Scientist: The target is the flagellar protein FliJ from Geothrix, or possibly one domain of it.

Target sequence: MAARFHFRLEPVRKLREALEREAERALSRAIQAEREVRAYLESLETQRLAIFESRRLAVGQQLDLELWRAGERFLVVLERRQLEGYERLRQASAQVAAAREALTHAHRDHLMLVRLKERRALQHAREQQLREALEMDELAVLRHHRQSA

Starting binder, a 71-residue minibinder: MIEFFKEALKETIEQAEEIAKAFRKAYEKAKEEGASEETLEKILNIAAKIGKQFLSLIKILIKLIKEKEEK

The two are predicted to dock like this:
Amino acid sequence: MAARFHFRLEPVRKLREALEREAERALSRAIQAEREVRAYLESLETQRLAIFESRRLAVGQQLDLELWRAGERFLVVLERRQLEGYERLRQASAQVAAAREALTHAHRDHLMLVRLKERRALQHAREQQLREALEMDELAVLRHHRQSA
Amino acid sequence: MIEFFKEALKETIEQAEEIAKAFRKAYEKAKEEGASEETLEKILNIAAKIGKQFLSLIKILIKLIKEKEEK
Repeated sequence: MAARFHFRLEPVRKLREALEREAERALSRAIQAEREVRAYLESLETQRLAIFESRRLAVGQQLDLELWRAGERFLVVLERRQLEGYERLRQASAQVAAAREALTHAHRDHLMLVRLKERRALQHAREQQLREALEMDELAVLRHHRQSA
Repeated sequence: MIEFFKEALKETIEQAEEIAKAFRKAYEKAKEEGASEETLEKILNIAAKIGKQFLSLIKILIKLIKEKEEK
């Protein structure tokens, strides 16, 4: 009769597996937040370049001074928005790094118990094989005694 | 982060209104001063290019806000 393998720490292993999955989701959310800030910054730079290109096309045309100054005010605001956006990007990138480190720790914690469970299962399987071999030897001895008798 | 994009959207709309007013004044002033039809057309072309860029930024901000709310 083969005894079933029981891993005493299975509830802990399942908890660590769940924590690793949560860390993966947190990393995914952090990466998406970083991508959103990058997309915004790219759009601001594109608009800034388009303004400069529009001014190059206007060279040699006498545009009203008031319109030129309005454009300058807009470029100043764009630069401020870019500076604020880069600070937000630094914060988002830091959160990605923190989430990645948390996932690394959660993965290692889970893997440690996965490895332990594997070792215990192999030990159990070896012990079962030895017990079965001894039972077969005992049956052979009993069969031999019965036949000589 | 959604509030960051909402505030940027509000400011971008205000800037678009300010720039549109400046273009209208520049066009009307040039017309009163007797600017050629070619000069007036160039003013409108520049205004259209800048307006297109405002619309592009507004569309991106709306998309980012909507993606945040649907997630």

Where does it sit?

Colleague: Its two helices lie along a mostly helical site, spanning roughly target Q32 to R88. All structures and outcomes here are computed rather than measured.

Scientist: What do I46->L and K49->R do together in the binder's second helix?

Colleague: Predicted binding is essentially unchanged. Position 46 trades target A58 for S54, while R49 only grazes target S54 and L57, where lysine rested against L57. Both substitutions preserve the side chain's character, which may explain the tolerance. The starting design remains the current lead.

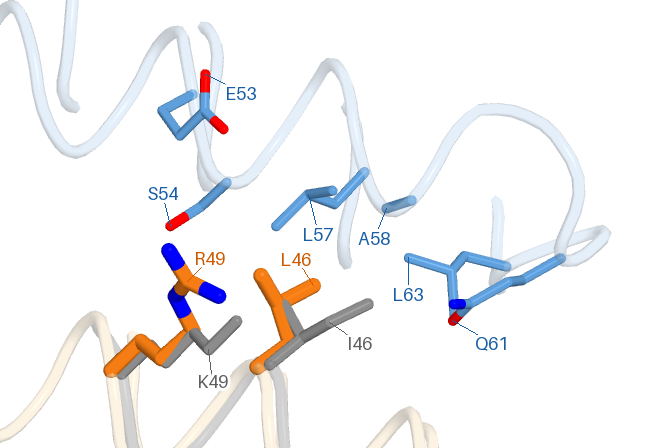
I46->L and K49->R near target S54, L57 and A58, with old side chains gray, new ones orange and target residues blue. These views use one predicted model apiece and draw its polar contacts as dashes; a bond that most other predictions lack is treated as absent in the text.

Scientist: And Q15->G, in the first helix?

Colleague: Predicted affinity increases greatly. Glutamine lay against target F74 and V77, whereas glycine just brushes F74. Elsewhere, binder F4 gains contact with target R81, including a backbone hydrogen bond, and binder E18 meets target A70, though binder A26 leaves target L67. Removing a polar side chain from a hydrophobic patch may let the helix settle better. This mutant becomes the current lead.

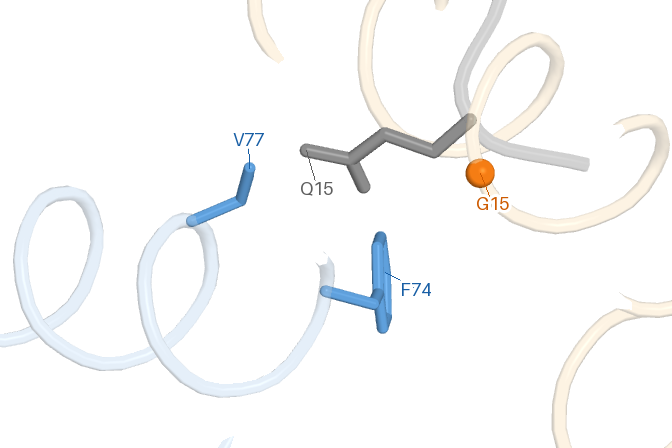
Q15->G beside target F74 and V77.

Scientist: What about shortening two side chains, with E11->D and Q53->N?

Colleague: Predicted binding is reduced, so neither is kept. D11 retains the salt bridges to target R80 and R81, but N53 reaches only target Q47, losing T46 and A50. Binder F4 also loses its hold on target R81. Shorter reach may matter, but the two effects cannot be separated.

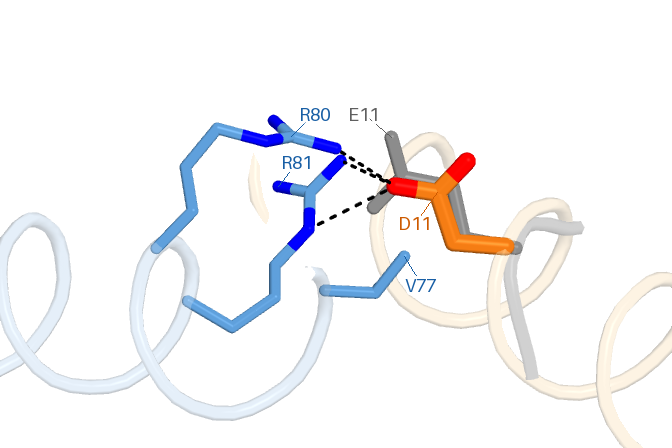
E11->D with target V77, R80 and R81.

Scientist: How does A8->K fare?

Colleague: Predicted affinity decreases sharply, and the mutant is dropped. Alanine sat against target Y40; with lysine, the complex has no reliable predicted arrangement. A long, positive side chain probably fits poorly between that ring and target R81.

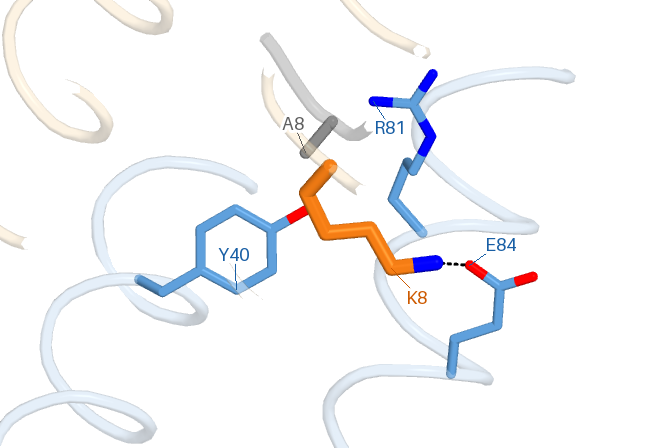
A8->K among target Y40, R81 and E84.

Scientist: And E67->D, near the binder's C-terminus?

Colleague: Predicted binding holds about level. Either acid sits near target E36, so the like-charge pairing persists. The current lead stays.

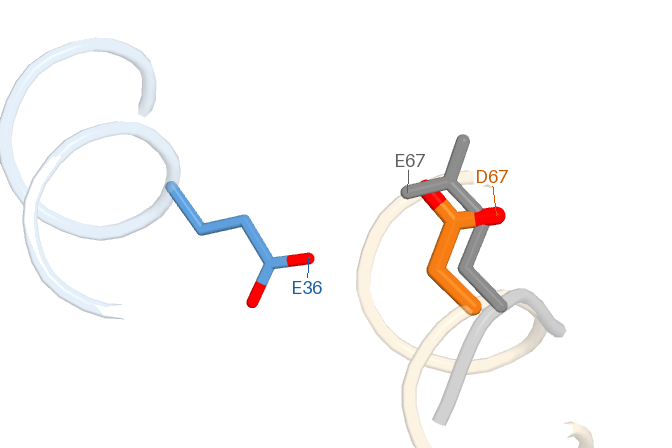
E67->D near target E36.

Scientist: What happens with M1->Y plus K29->N?

Colleague: The pair gives weaker predicted binding and is set aside. Methionine, in the binder's opening loop, lay against target V37 and R88, which tyrosine only skims. N29 replaces a salt bridge to target D64 with a hydrogen bond, and binder K25 loses its bridge to target E66. Looser packing or lost charge pairing could be responsible.

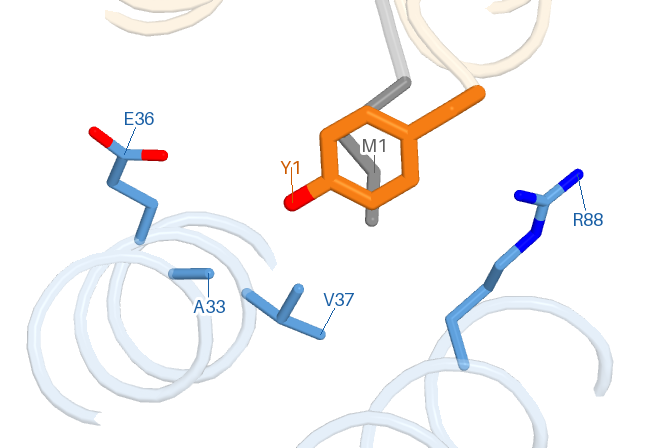
M1->Y near target A33, E36, V37 and R88.

Scientist: Suppose A8->K is combined with E11->D?

Colleague: Predicted binding is far weaker, so the current lead stands. The placement is too uncertain to say what becomes of the contacts with target Y40, R80 and R81. A8->K alone behaves similarly, so lysine probably suffices to explain it.

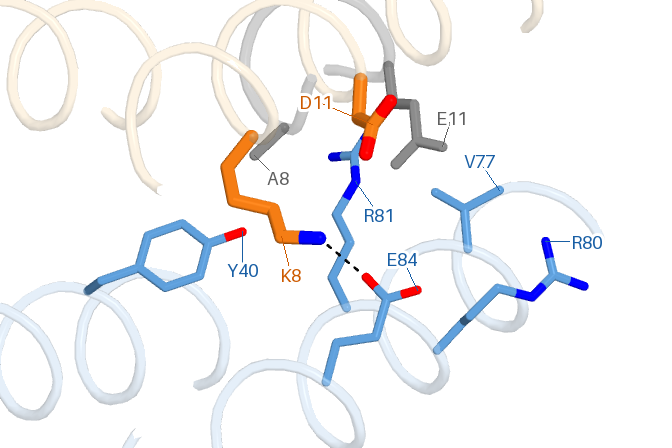
A8->K and E11->D near target Y40, V77, R80, R81 and E84.

Scientist: What does I60->L do in the second helix?

Colleague: Predicted binding is improved. Isoleucine grazed target S43; leucine lightly touches A39 and Y40 as well, and binder I50 gains contact with target A50. Leucine branches farther from the backbone and favors helices, which may help, though such light contacts explain little. The current lead now carries Q15->G and I60->L.

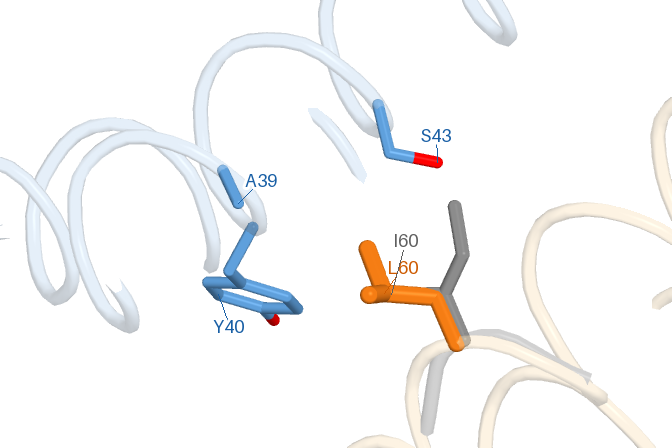
I60->L beside target A39, Y40 and S43.

Scientist: How about I19->F with Q53->T?

Colleague: There is no clear change in predicted affinity. F19 adds target L67 and G71 to isoleucine's A70 and F74, but T53 keeps only target Q47. Binder I46 and I50 also lose contacts. Gains and losses may cancel, and neither substitution is carried forward.

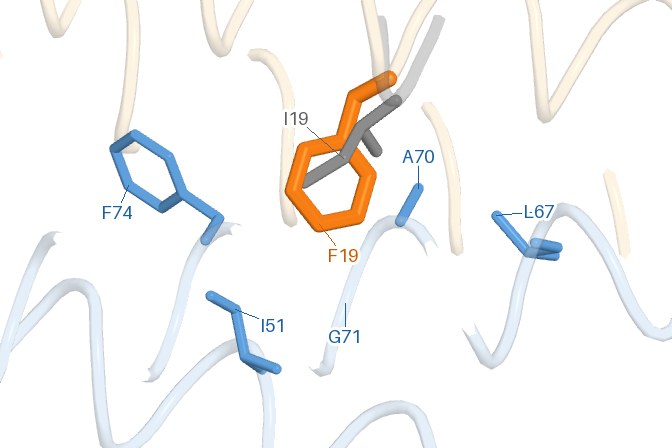
I19->F among target I51, L67, A70, G71 and F74.

Scientist: What if E67->R reverses that charge?

Colleague: Predicted binding is about the same. The like-charge pairing with target E36 disappears, but arginine only brushes Q32 and E36, without a salt bridge. Charge seems to matter little here, and E67 stays.

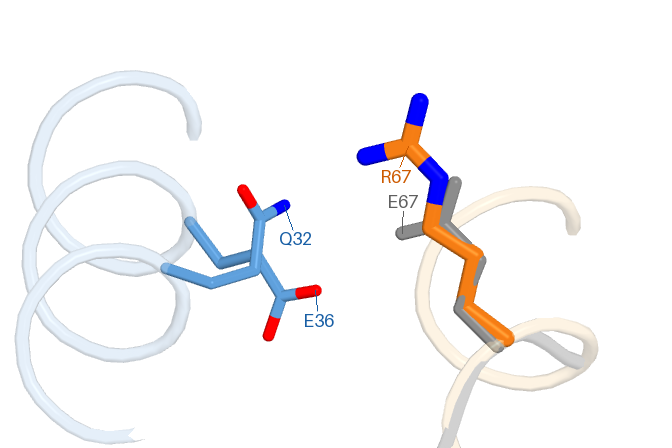
E67->R near target Q32 and E36.

Scientist: And next door, K68->R?

Colleague: Predicted affinity hardly moves. Both positive side chains form a salt bridge with target E36, so they appear interchangeable. Lysine is retained.

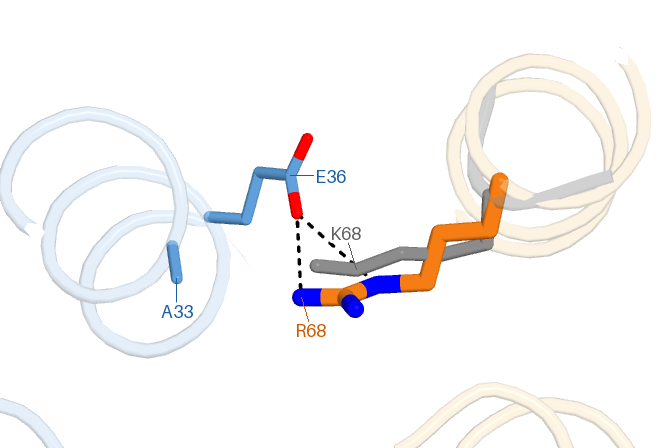
K68->R near target A33 and E36.

Scientist: What comes of putting a polar residue in the second helix with I50->Q?

Colleague: It leaves predicted binding effectively unchanged. Glutamine keeps the contact with target I51, loses A50 and hydrogen-bonds to S54. That bond may offset the lost hydrophobic contact. The current lead keeps isoleucine.

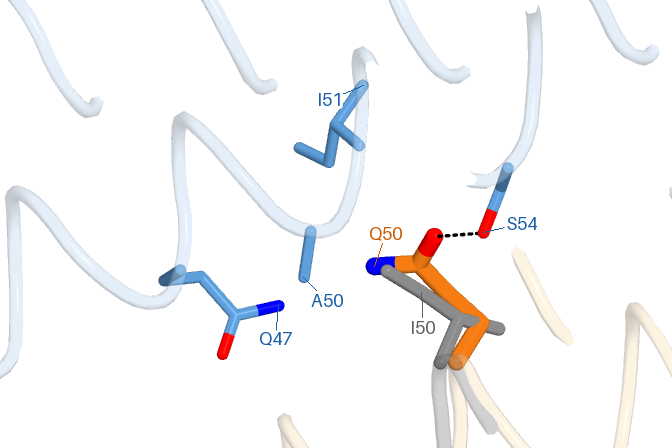
I50->Q with target Q47, A50, I51 and S54.

Scientist: What about L64->I?

Colleague: Predicted binding stays comparable, so it is not adopted here. Either isomer rests against target E36. Binder F5 gains contact with target E36 and V37, and binder L60 with target A39, without an evident payoff.

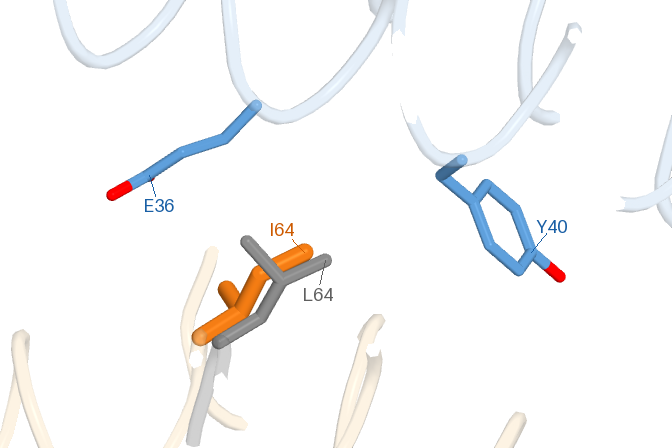
L64->I beside target E36 and Y40.

Scientist: And F4->L, early in the first helix?

Colleague: Predicted affinity is much the same. Leucine keeps target Y40 and E84 but loses R88 and the backbone hydrogen bond to R81. Binder E7 gains a salt bridge to target R81, and binder L57 meets target S43, perhaps compensating. F4 stays, though its ring seems dispensable.

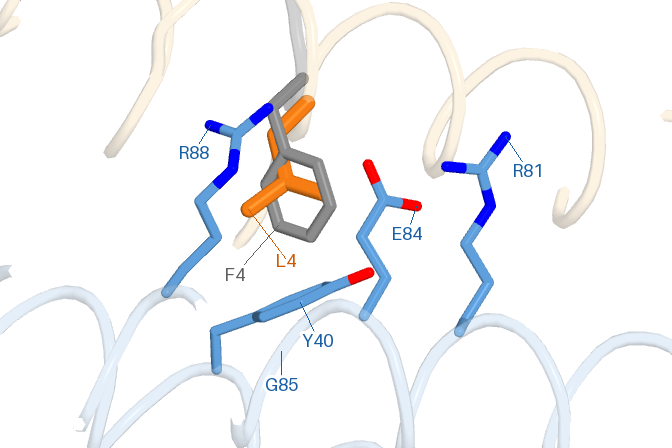
F4->L among target Y40, R81, E84, G85 and R88.

Scientist: How does G15->Y compare?

Colleague: Predicted affinity decreases, and glycine remains. Tyrosine lies against target F74 and V77, as glutamine did, but binder E18 loses target A70 and binder I19 loses target F74. Both larger residues fare worse than glycine, suggesting that a side chain here holds its neighbors away from the target.

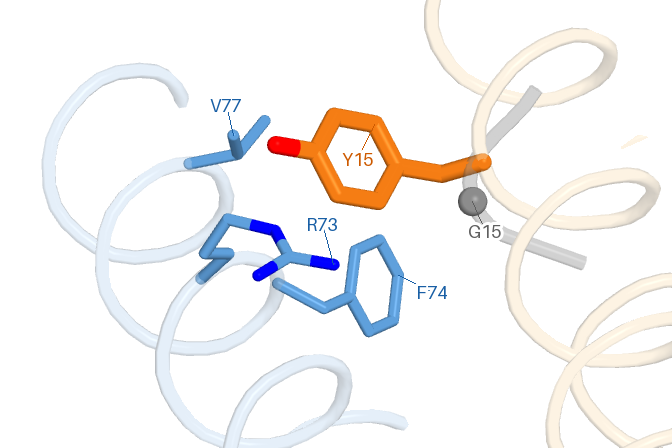
G15->Y beside target R73, F74 and V77.

Scientist: And E67->D, now with L60 in place?

Colleague: Again, predicted binding is practically unchanged. Aspartate still puts a negative charge near target E36, and the current lead is unaltered.

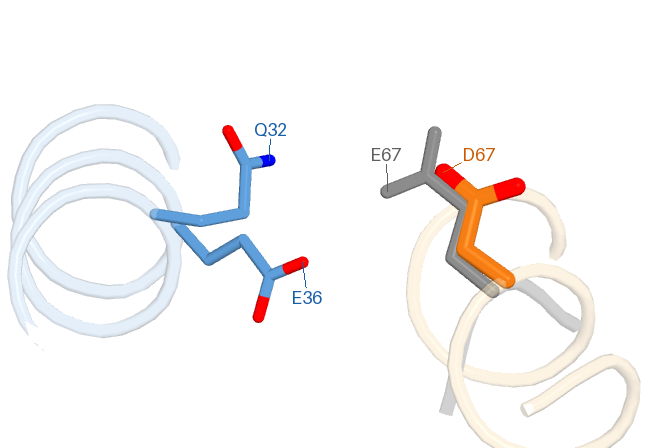
E67->D near target Q32 and E36.

Scientist: What do A8->G and L64->I do together?

Colleague: Predicted binding is stronger, making this the current lead. Glycine only skims target Y40 and R81, where alanine pressed against Y40, and I64 stays against target E36. Binder F4 gains target G85, and binder F5 gains target E36 and V37. L64->I alone makes no clear difference on the same background, so glycine probably supplies the benefit, perhaps with isoleucine's help. Less bulk may allow a closer fit, consistent with lysine's poor showing.

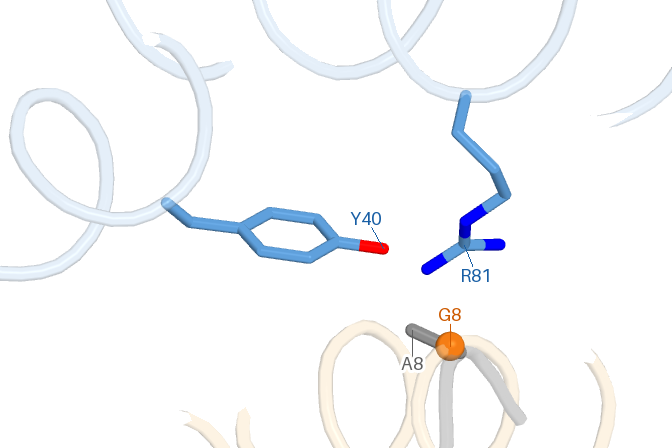
A8->G beside target Y40 and R81.

Scientist: Which design is best overall?

Colleague: That one, carrying A8->G, Q15->G, I60->L and L64->I. Its predicted binding is far stronger than the starting design's, and its interface is modelled with confidence.

Final binder: MIEFFKEGLKETIEGAEEIAKAFRKAYEKAKEEGASEETLEKILNIAAKIGKQFLSLIKLLIKIIKEKEEK

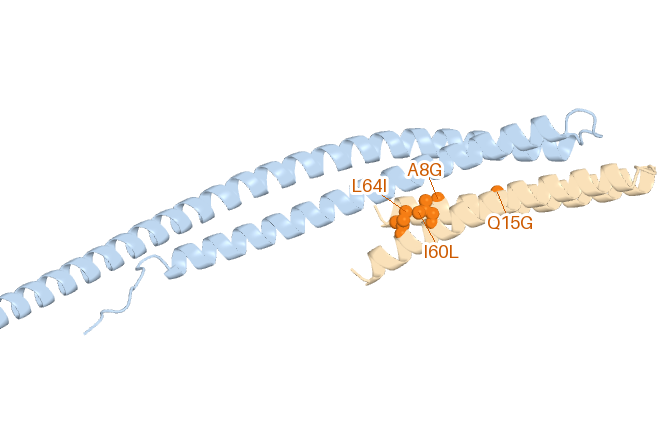
The whole final complex, with the target pale blue, the binder pale orange and side chains that differ from the start as orange spheres.

Scientist: So what does this target want from a binder?

Colleague: The predictions favor minimal bulk at binder positions 8 and 15, facing target Y40 and F74, even though glycine usually destabilizes helices. Hydrophobic side chains carry the surrounding interface: binder F4, F5, L57 and L61 around target Y40, binder I19 and F54 against target F74, and binder A22 and F23 against target L67. Of these, only positions 4 and 19 are varied, and both seem to accept another hydrophobic residue. Leucine is preferred to isoleucine at binder position 60.

The modelled salt bridges pair binder acids E7, E11 and E18 with the target's arginines at 73, 80 and 81, and binder K25 and K68 with target E66 and E36. Arginine also serves at binder position 68, while 50 and 67 are tolerant.

The predictions argue against lysine at binder position 8, glutamine or tyrosine at 15, and the pairs E11->D with Q53->N and M1->Y with K29->N. Above all, they favor leaving the first helix room to sit close to the target.